Designing a minibinder for the acetyltransferase YjcF

The binder covers a patch of loops and neighbouring strands on YjcF, a GNAT family acetyltransferase from Thioalkalivibrio. The loops offer small side chains, exposed backbone and the nonpolar surfaces of leucine, proline and tryptophan, while the strands carry both positive and negative charges.

The target sequence is: MSRIRIREASWPADREALEAVRCEVFIKEQNVPRTLEFDGLDATALHWLALAEDHEPVGTLRLLPSGQIGRMAVLPAYRGRKIGSRLLHHAIAAAEAHGWHEVWLNAQHTRRSFYAPHGFIVISDVFEDAGIPHQRMLRRLHRSMAMAS

The starting design, a helical minibinder of 94 residues, is: SEEAESRRLMFRLAALIVQFVVRSEREGLHGDEDEKARRYAELFEKISSENARDVIRMLDAMIQELASRGEAARAEAEFLRSLRERLARILAAR

The predicted pose of the binder on its target:
Amino acid sequence: MSRIRIREASWPADREALEAVRCEVFIKEQNVPRTLEFDGLDATALHWLALAEDHEPVGTLRLLPSGQIGRMAVLPAYRGRKIGSRLLHHAIAAAEAHGWHEVWLNAQHTRRSFYAPHGFIVISDVFEDAGIPHQRMLRRLHRSMAMAS
Amino acid sequence: SEEAESRRLMFRLAALIVQFVVRSEREGLHGDEDEKARRYAELFEKISSENARDVIRMLDAMIQELASRGEAARAEAEFLRSLRERLARILAAR
């Protein structure tokens, strides 16, 4: 079983790796238009890469300064190994380290069960995005450090 | 490195600006707008010109989004427009 490592990535230095995974999953597999996938917000965001042997990029996640989590992608061959959950934990930890009180995401309706065990709750009615039903989900962040602000 | 430090400061500044808007939308303005704008300008001065342009682009996108919400976000849009103008003058002076 290959070991998967997760690290913070930067848009300038890791752009090719991040784009490769996101293109494979969102553009090729899910048919998301390129102009919607690459929305101009990557440079001011935090990113993570999941890397297999020989630094092969196999997973991504993006956290916007707004607290929005998105662009979670795991290559098909690497799914079912908790890589998405590990990426999500990194983003939540980063938001907590920044002193944020919440994170949120727009979940495809069929993917809500992935996020619920991570403490996300539905906070919107169903809406369509690119013809696919979505719901916004939110997780409150509770830390002892919140009393220090 | 200087670039890594600039990117760290860029993200911190972006997050502070977004959190100010989120707080204002929930609670209204707190009267600390001038203090916040000064602090944001101080951080902005430490950011490379390339990263500073990214912050300006983020502000433009945020202002457009807030304007589309009409009256509900007018105060926030006005604050960001004023901030954007101040930061743009700092960048232009380089």

Every structure and binding effect described here is computed, not measured. Each mutant is made from the working design, meaning the best so far, and compared with it. All substitutions are in the binder.

1. Is the Arg7Met, Phe11Met mutant a predicted improvement or a regression in binding? A regression, so the start remains the working design. Both positions lie in the binder's first helix. Arg7 rests against target Pro12 and hydrogen bonds to the backbone of target Ala43, while Phe11 nestles among the target's Ala45, Leu46, Pro65, His98 and Trp100. The mutant cannot be placed reliably on the target. A flexible methionine may fill that nonpolar site less well than a ring, but the two effects cannot be separated.

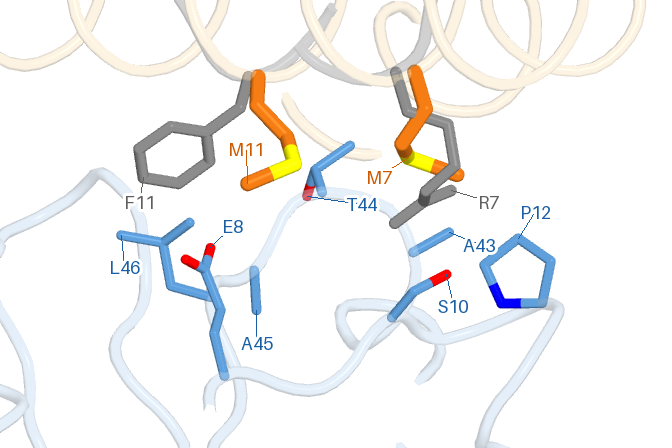
Phe11Met and Arg7Met are shown near target Pro12, Ala43, Ala45 and Leu46, with old side chains gray, new ones orange and target residues blue. Each close-up shows one of several predicted models, with close polar atoms joined by dashes; the description keeps to bonds found in a majority of the models.

2. Is the Arg7Lys, Ala15Gly, Asp54Glu mutant a weaker or stronger partner for the target? Weaker, by prediction, and it is set aside. In the working design, Arg7 reaches target Pro12 and Ala43, Ala15 in the first helix touches target Trp100, and Asp54 in the third meets target Ala43. The new contacts are uncertain. Both charges are preserved, but their reach changes, and glycine removes a methyl group and tends to loosen a helix. Any of these could contribute.

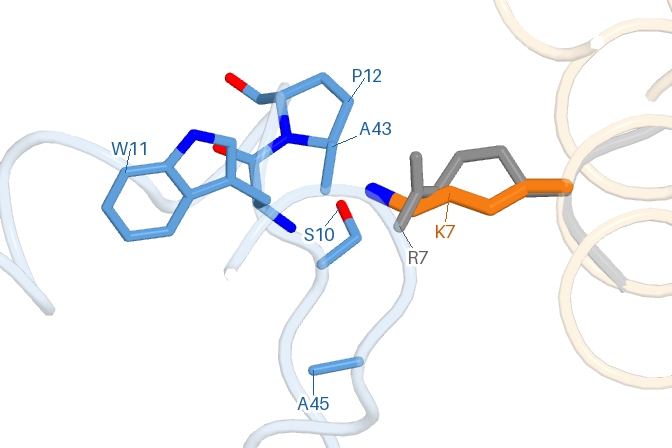
Arg7Lys is laid onto the earlier design's pose, near target Pro12, Ala43 and Ala45.

3. Do Arg7Ile, Val18Gly and Gln64Arg add up to a gain, a loss or a wash? A predicted gain, and this becomes the working design. Ile7 gives up the arginine's contacts, Gly18 only grazes target Pro65 and Ser66 where valine packed, and Arg64 in the third helix newly brushes target Asp39. Elsewhere, binder Gln19 gains a hydrogen bond to the backbone of target Pro65, Val22 meets target Ser66 and Met58 meets target Leu41, although Phe11 leaves target Ala45 and Pro65. Less bulk at position 18 may let the first helix settle differently, but no substitution can be credited alone.

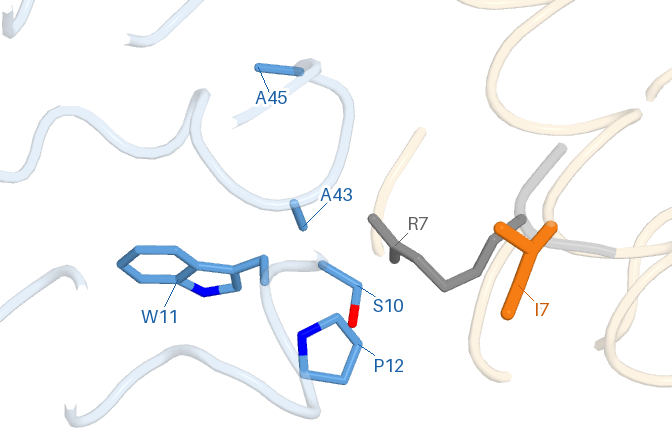
Arg7Ile is shown with target Ser10, Trp11, Pro12, Ala43 and Ala45.

4. Does the Gln19Ala, Val22Ser, Arg57Asp mutant improve on the working design or fall behind it? It falls far behind in predicted binding and is dropped. Before the change, Gln19 bonds to the backbone of target Pro65 and lies against target Trp100, Val22 covers target Ser66, and Arg57 in the third helix skims target Gly40. No dependable bound structure emerges afterward. Alanine's side chain cannot hydrogen bond and serine offers less nonpolar surface than valine, so a poorer fit along the first helix is plausible.

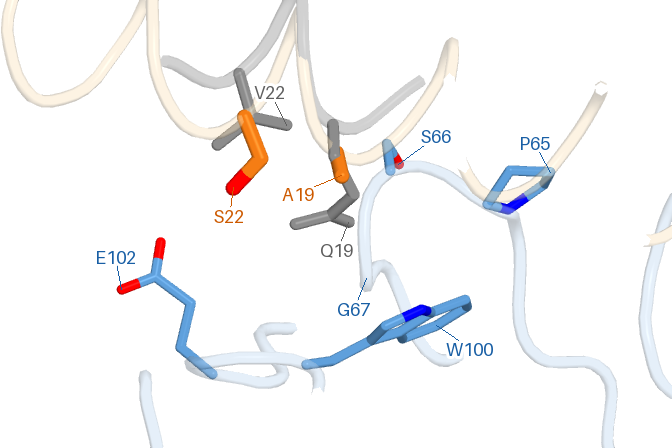
Gln19Ala and Val22Ser are shown with target Pro65, Ser66 and Trp100.

5. Do Asp32Glu and Arg57Glu make a weaker or a stronger partner? Stronger, the prediction suggests, and both are carried forward. Position 32, in the binder's second helix, has no lasting target contact with either side chain. Glu57 sits against target Gly40, which arginine only skimmed. A glycine leaves its backbone open to close approach, so this packing may help, though an indirect contribution from Glu32 remains possible.

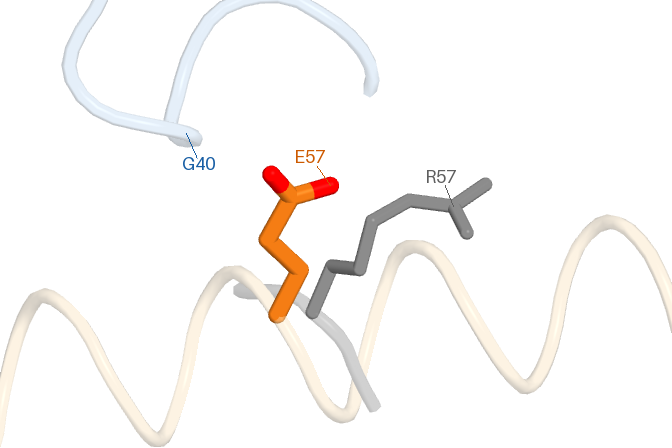
Arg57Glu is shown beside target Gly40.

6. What about Phe11Trp, Gly18Tyr and Glu57Leu: gain, loss or wash? A large predicted loss, and none is kept. In the working design, Phe11 now rests on target Thr44, Gly18 lies just within reach of target Pro65 and Ser66, and Glu57 meets target Gly40. Where the mutant would sit is unclear. Crowding is a reasonable guess, since tryptophan enlarges one ring and tyrosine adds another where there was no side chain.

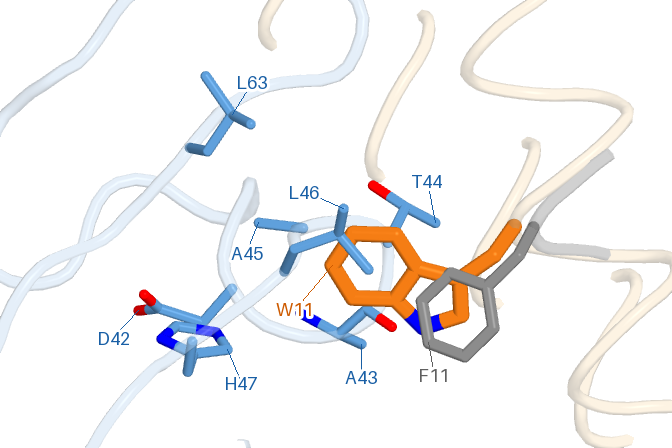
Phe11Trp is laid onto the earlier design's pose, near target Thr44, Ala45 and Leu46.

7. In terms of predicted binding, is the Arg26Lys, Glu57His, Arg64Met mutant an improvement or a regression? A large regression, so the working design stands. Its Arg26, in the first helix, forms a salt bridge with target Glu102 despite the like charge of target Arg140 nearby. Glu57 touches target Gly40, and Arg64 brushes target Asp39. The mutant yields no trustworthy contacts. Lysine keeps the charge but lacks arginine's broad hydrogen bonding group and may pair less well, although the other substitutions could share the blame.

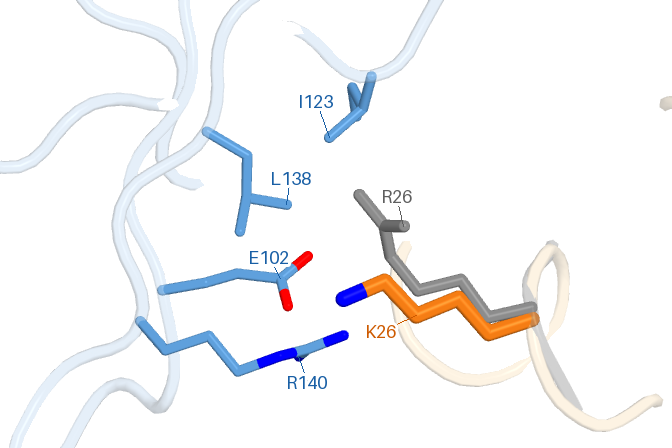
Arg26Lys is laid onto the earlier design's pose, near target Glu102 and Arg140.

8. Is the Ala15Gly, Ser48Pro, Asp54Tyr mutant expected to bind more weakly or more strongly? More weakly, and it is left behind. Tyr54 keeps the aspartate's contact with target Ala43 and adds target Pro12, while position 48, in a binder loop, stays off the interface. Gly15 only grazes target Pro65 and Trp100, whereas alanine packed against the tryptophan. Binder Phe11 gains target Leu46 and Arg69 escapes the like charge of target Arg136, but Glu57 loses target Gly40. Both mutants with Gly15 fare worse, suggesting without proving that the alanine methyl matters.

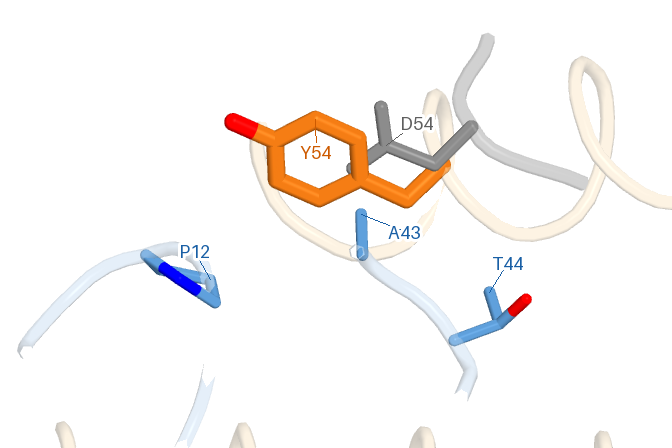
Asp54Tyr is shown with target Pro12, Ala43 and Thr44.

9. Is the combination of Glu57Ser, Met62Phe and Arg69Gln a gain, a loss or a wash? A predicted wash, so the working design is unchanged. All three lie in the third helix. Phe62 presses on target Leu41, which methionine hardly reached, and Gln69 removes a positive charge from beside target Arg136. However, Ser57 retains only a faint touch on target Gly40, and binder Ala14 loses target Thr44. These effects may cancel, or each may matter little.

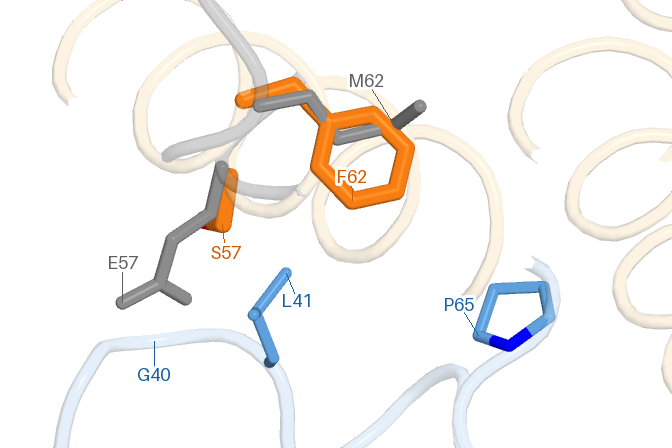
Met62Phe and Glu57Ser are shown with target Gly40, Leu41 and Pro65.

10. Do Phe11Thr, Arg26Glu and Met58Asn improve modelled binding or set it back? They set it far back and are discarded. The original residues supply a ring against target Thr44, a salt bridge to target Glu102, and packing from the third helix onto the target's Leu41 and Thr44. The mutant finds no convincing placement. Glu26 would probably repel its former partner, and the smaller, polar threonine and asparagine seem poor replacements for nonpolar bulk.

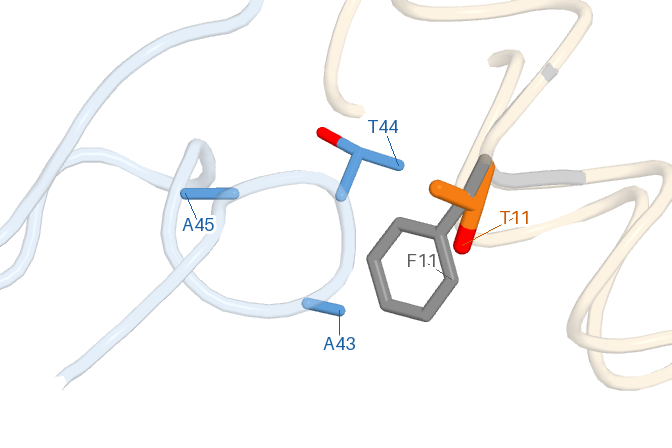
Phe11Thr is laid onto the earlier design's pose, near target Ala43, Thr44 and Ala45.

11. With Ala14Met, Ala15Tyr and Ala61Asn, is the binder a weaker or stronger partner? Far weaker, as computed, so the alanines stay. Ala14 fits against target Thr44 and Pro65, Ala15 against target Trp100, and Ala61, in the third helix, against target Leu41. The replacements cannot be located with confidence. When a side chain as short as alanine already touches the target, there is often little spare room, so larger ones may push the helices away.

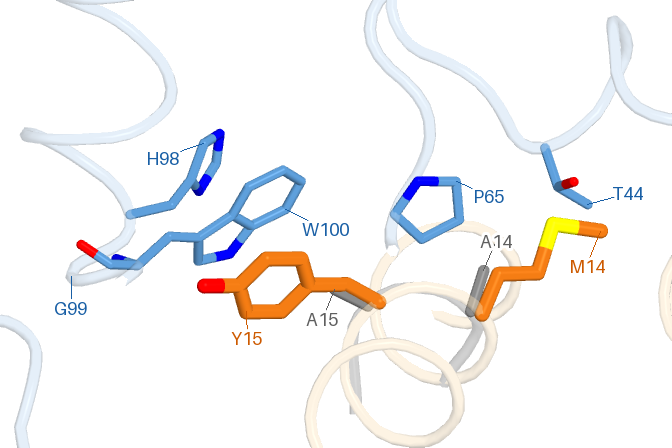
Ala15Tyr and Ala14Met are laid onto the earlier design's pose, near target Thr44, Pro65 and Trp100.

12. How do Arg12Glu, Glu33Gln and Val55Ile come out: gain, loss or wash? A predicted gain, and all three join the working design. Positions 12 and 33, in the first and second helices, make no sustained target contact before or after. Ile55, in the third, brushes target Thr44 as valine did, and binder Ala14 loses its contact with that threonine. The contacts do not explain this improvement.

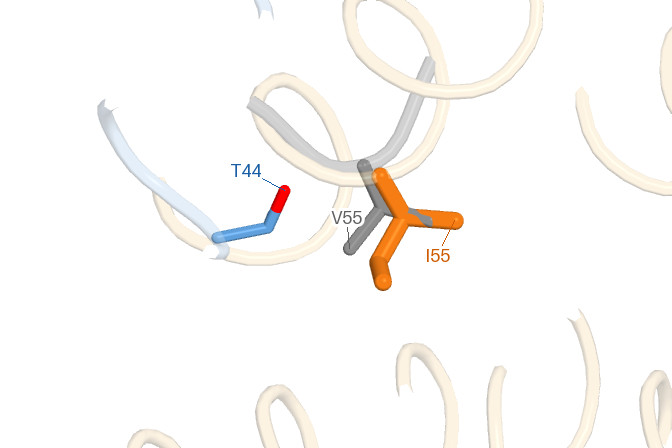
Val55Ile is shown beside target Thr44.

13. Is the Ala14Gln, Gln19Tyr, Val22Tyr mutant an advance or a regression in predicted binding? A steep regression, and it is not retained. In the working design, Ala14 touches target Pro65, Gln19 bonds to the backbone of target Pro65 and Ser66 while lying against target Trp100, and Val22 meets target Ser66 and Trp104. The mutant's bound arrangement is unresolved. Every replacement is larger, which may crowd this face of the helix, and tyrosine is unlikely to reproduce the bonds of a glutamine amide.

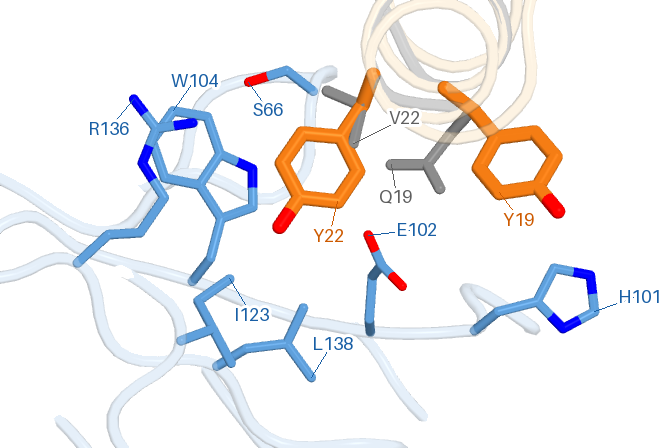
Val22Tyr and Gln19Tyr are laid onto the earlier design's pose, near target Ser66, Glu102 and Trp104.

14. Do Phe11Leu, Gln19Glu and Asp54Phe give the target a weaker or stronger partner? A much weaker one, by prediction, and the working design holds. They alter the ring on target Thr44, the amide bonded to target Pro65 and Ser66, and the aspartate on target Ala43, with no reliable picture of the new contacts. Glutamate has nearly the shape of glutamine but, when charged, cannot donate a hydrogen bond to a backbone carbonyl. That is one plausible cause, alongside altered packing at the other two positions.

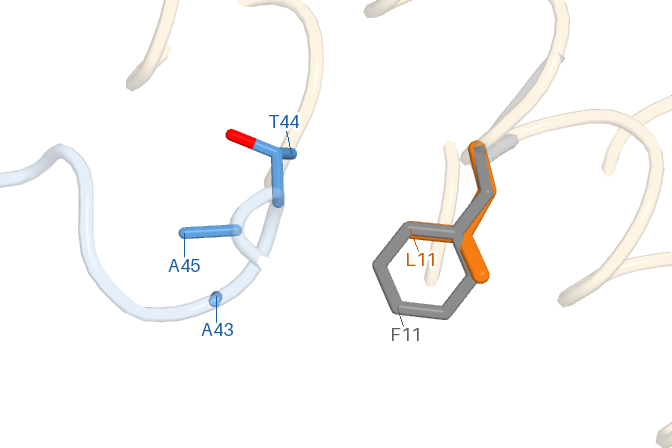
Phe11Leu is laid onto the earlier design's pose, near target Ala43, Thr44 and Ala45.

15. Are Gly18Thr and Ile55Leu a gain, a loss or a wash? A large predicted loss, and neither is kept. Thr18 packs against target Pro65 and Ser66, which glycine only grazed, and hydrogen bonds to the proline's backbone. Leu55 brushes target Thr44 as before. Binder Phe11 shifts from that threonine to the target's Leu46, His98 and Trp100, and Arg26 is no longer close to target Arg140. These contacts do not readily explain the loss. A side chain at position 18 may disturb how the helix sits, which would fit the results with valine and tyrosine, but Leu55 may also contribute.

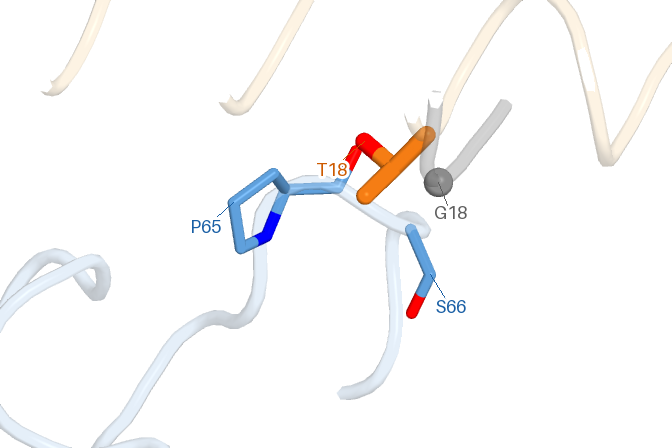
Gly18Thr is shown with target Pro65 and Ser66.

16. For predicted binding, is the Glu12Arg, Gly31Ser, Asn51His mutant an improvement or a regression? Neither; it performs about on par, and the working design stays. These positions, in the binder's first helix, a loop and the third helix, have no persistent target contact in either form. Restoring Arg12 in this company carries no evident cost, which suggests that its charge matters little.

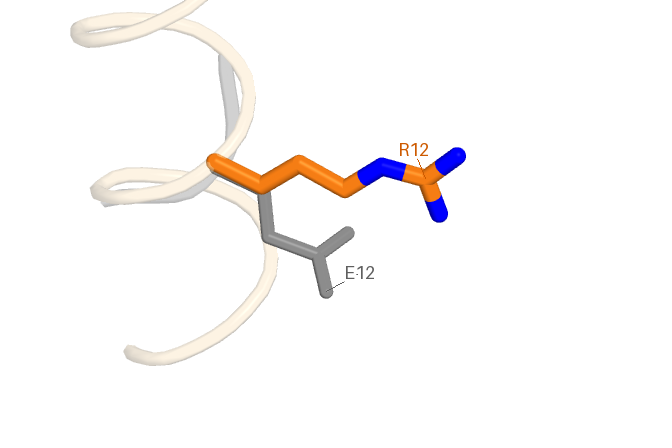
Glu12Arg is shown, with no target residue close enough to be drawn.

The best design overall is mutant 12, which has a confidently modelled interface and is predicted to bind far better than the start. It carries Arg7Ile, Arg12Glu, Val18Gly, Asp32Glu, Glu33Gln, Val55Ile, Arg57Glu and Gln64Arg.

Its sequence is: SEEAESIRLMFELAALIGQFVVRSEREGLHGEQDEKARRYAELFEKISSENARDIIEMLDAMIRELASRGEAARAEAEFLRSLRERLARILAAR

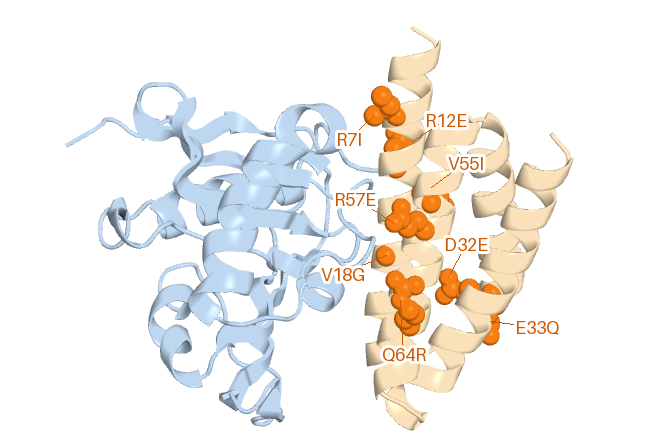
The whole final complex is shown with the target pale blue, the binder pale orange and the side chains that differ from the start as orange spheres.

What does this target want from a binder? The predictions favor an interface carried by the first and third helices, though preferences at single positions are inferred from grouped substitutions. On the first helix, they favor nonpolar Met10 and Phe11 against target Thr44, small Ala14 and Ala15 against target Pro65 and Trp100, and glycine at position 18. Further along, they favor the Gln19 amide for the backbone of target Pro65 and Ser66, compact Val22 against target Ser66 and Trp104, and Arg26 paired with target Glu102.

On the third helix, the favored design sets Asp54 against target Ala43, Glu57 against target Gly40, and nonpolar Met58 and small Ala61 against target Leu41. Serine at position 57 is tolerated in one combination. The predictions disfavor mutants that add bulk at binder positions 14, 15, 18, 22 or 61, strip Ala15 to glycine, make Met58 polar, or replace Phe11, Gln19 or Arg26.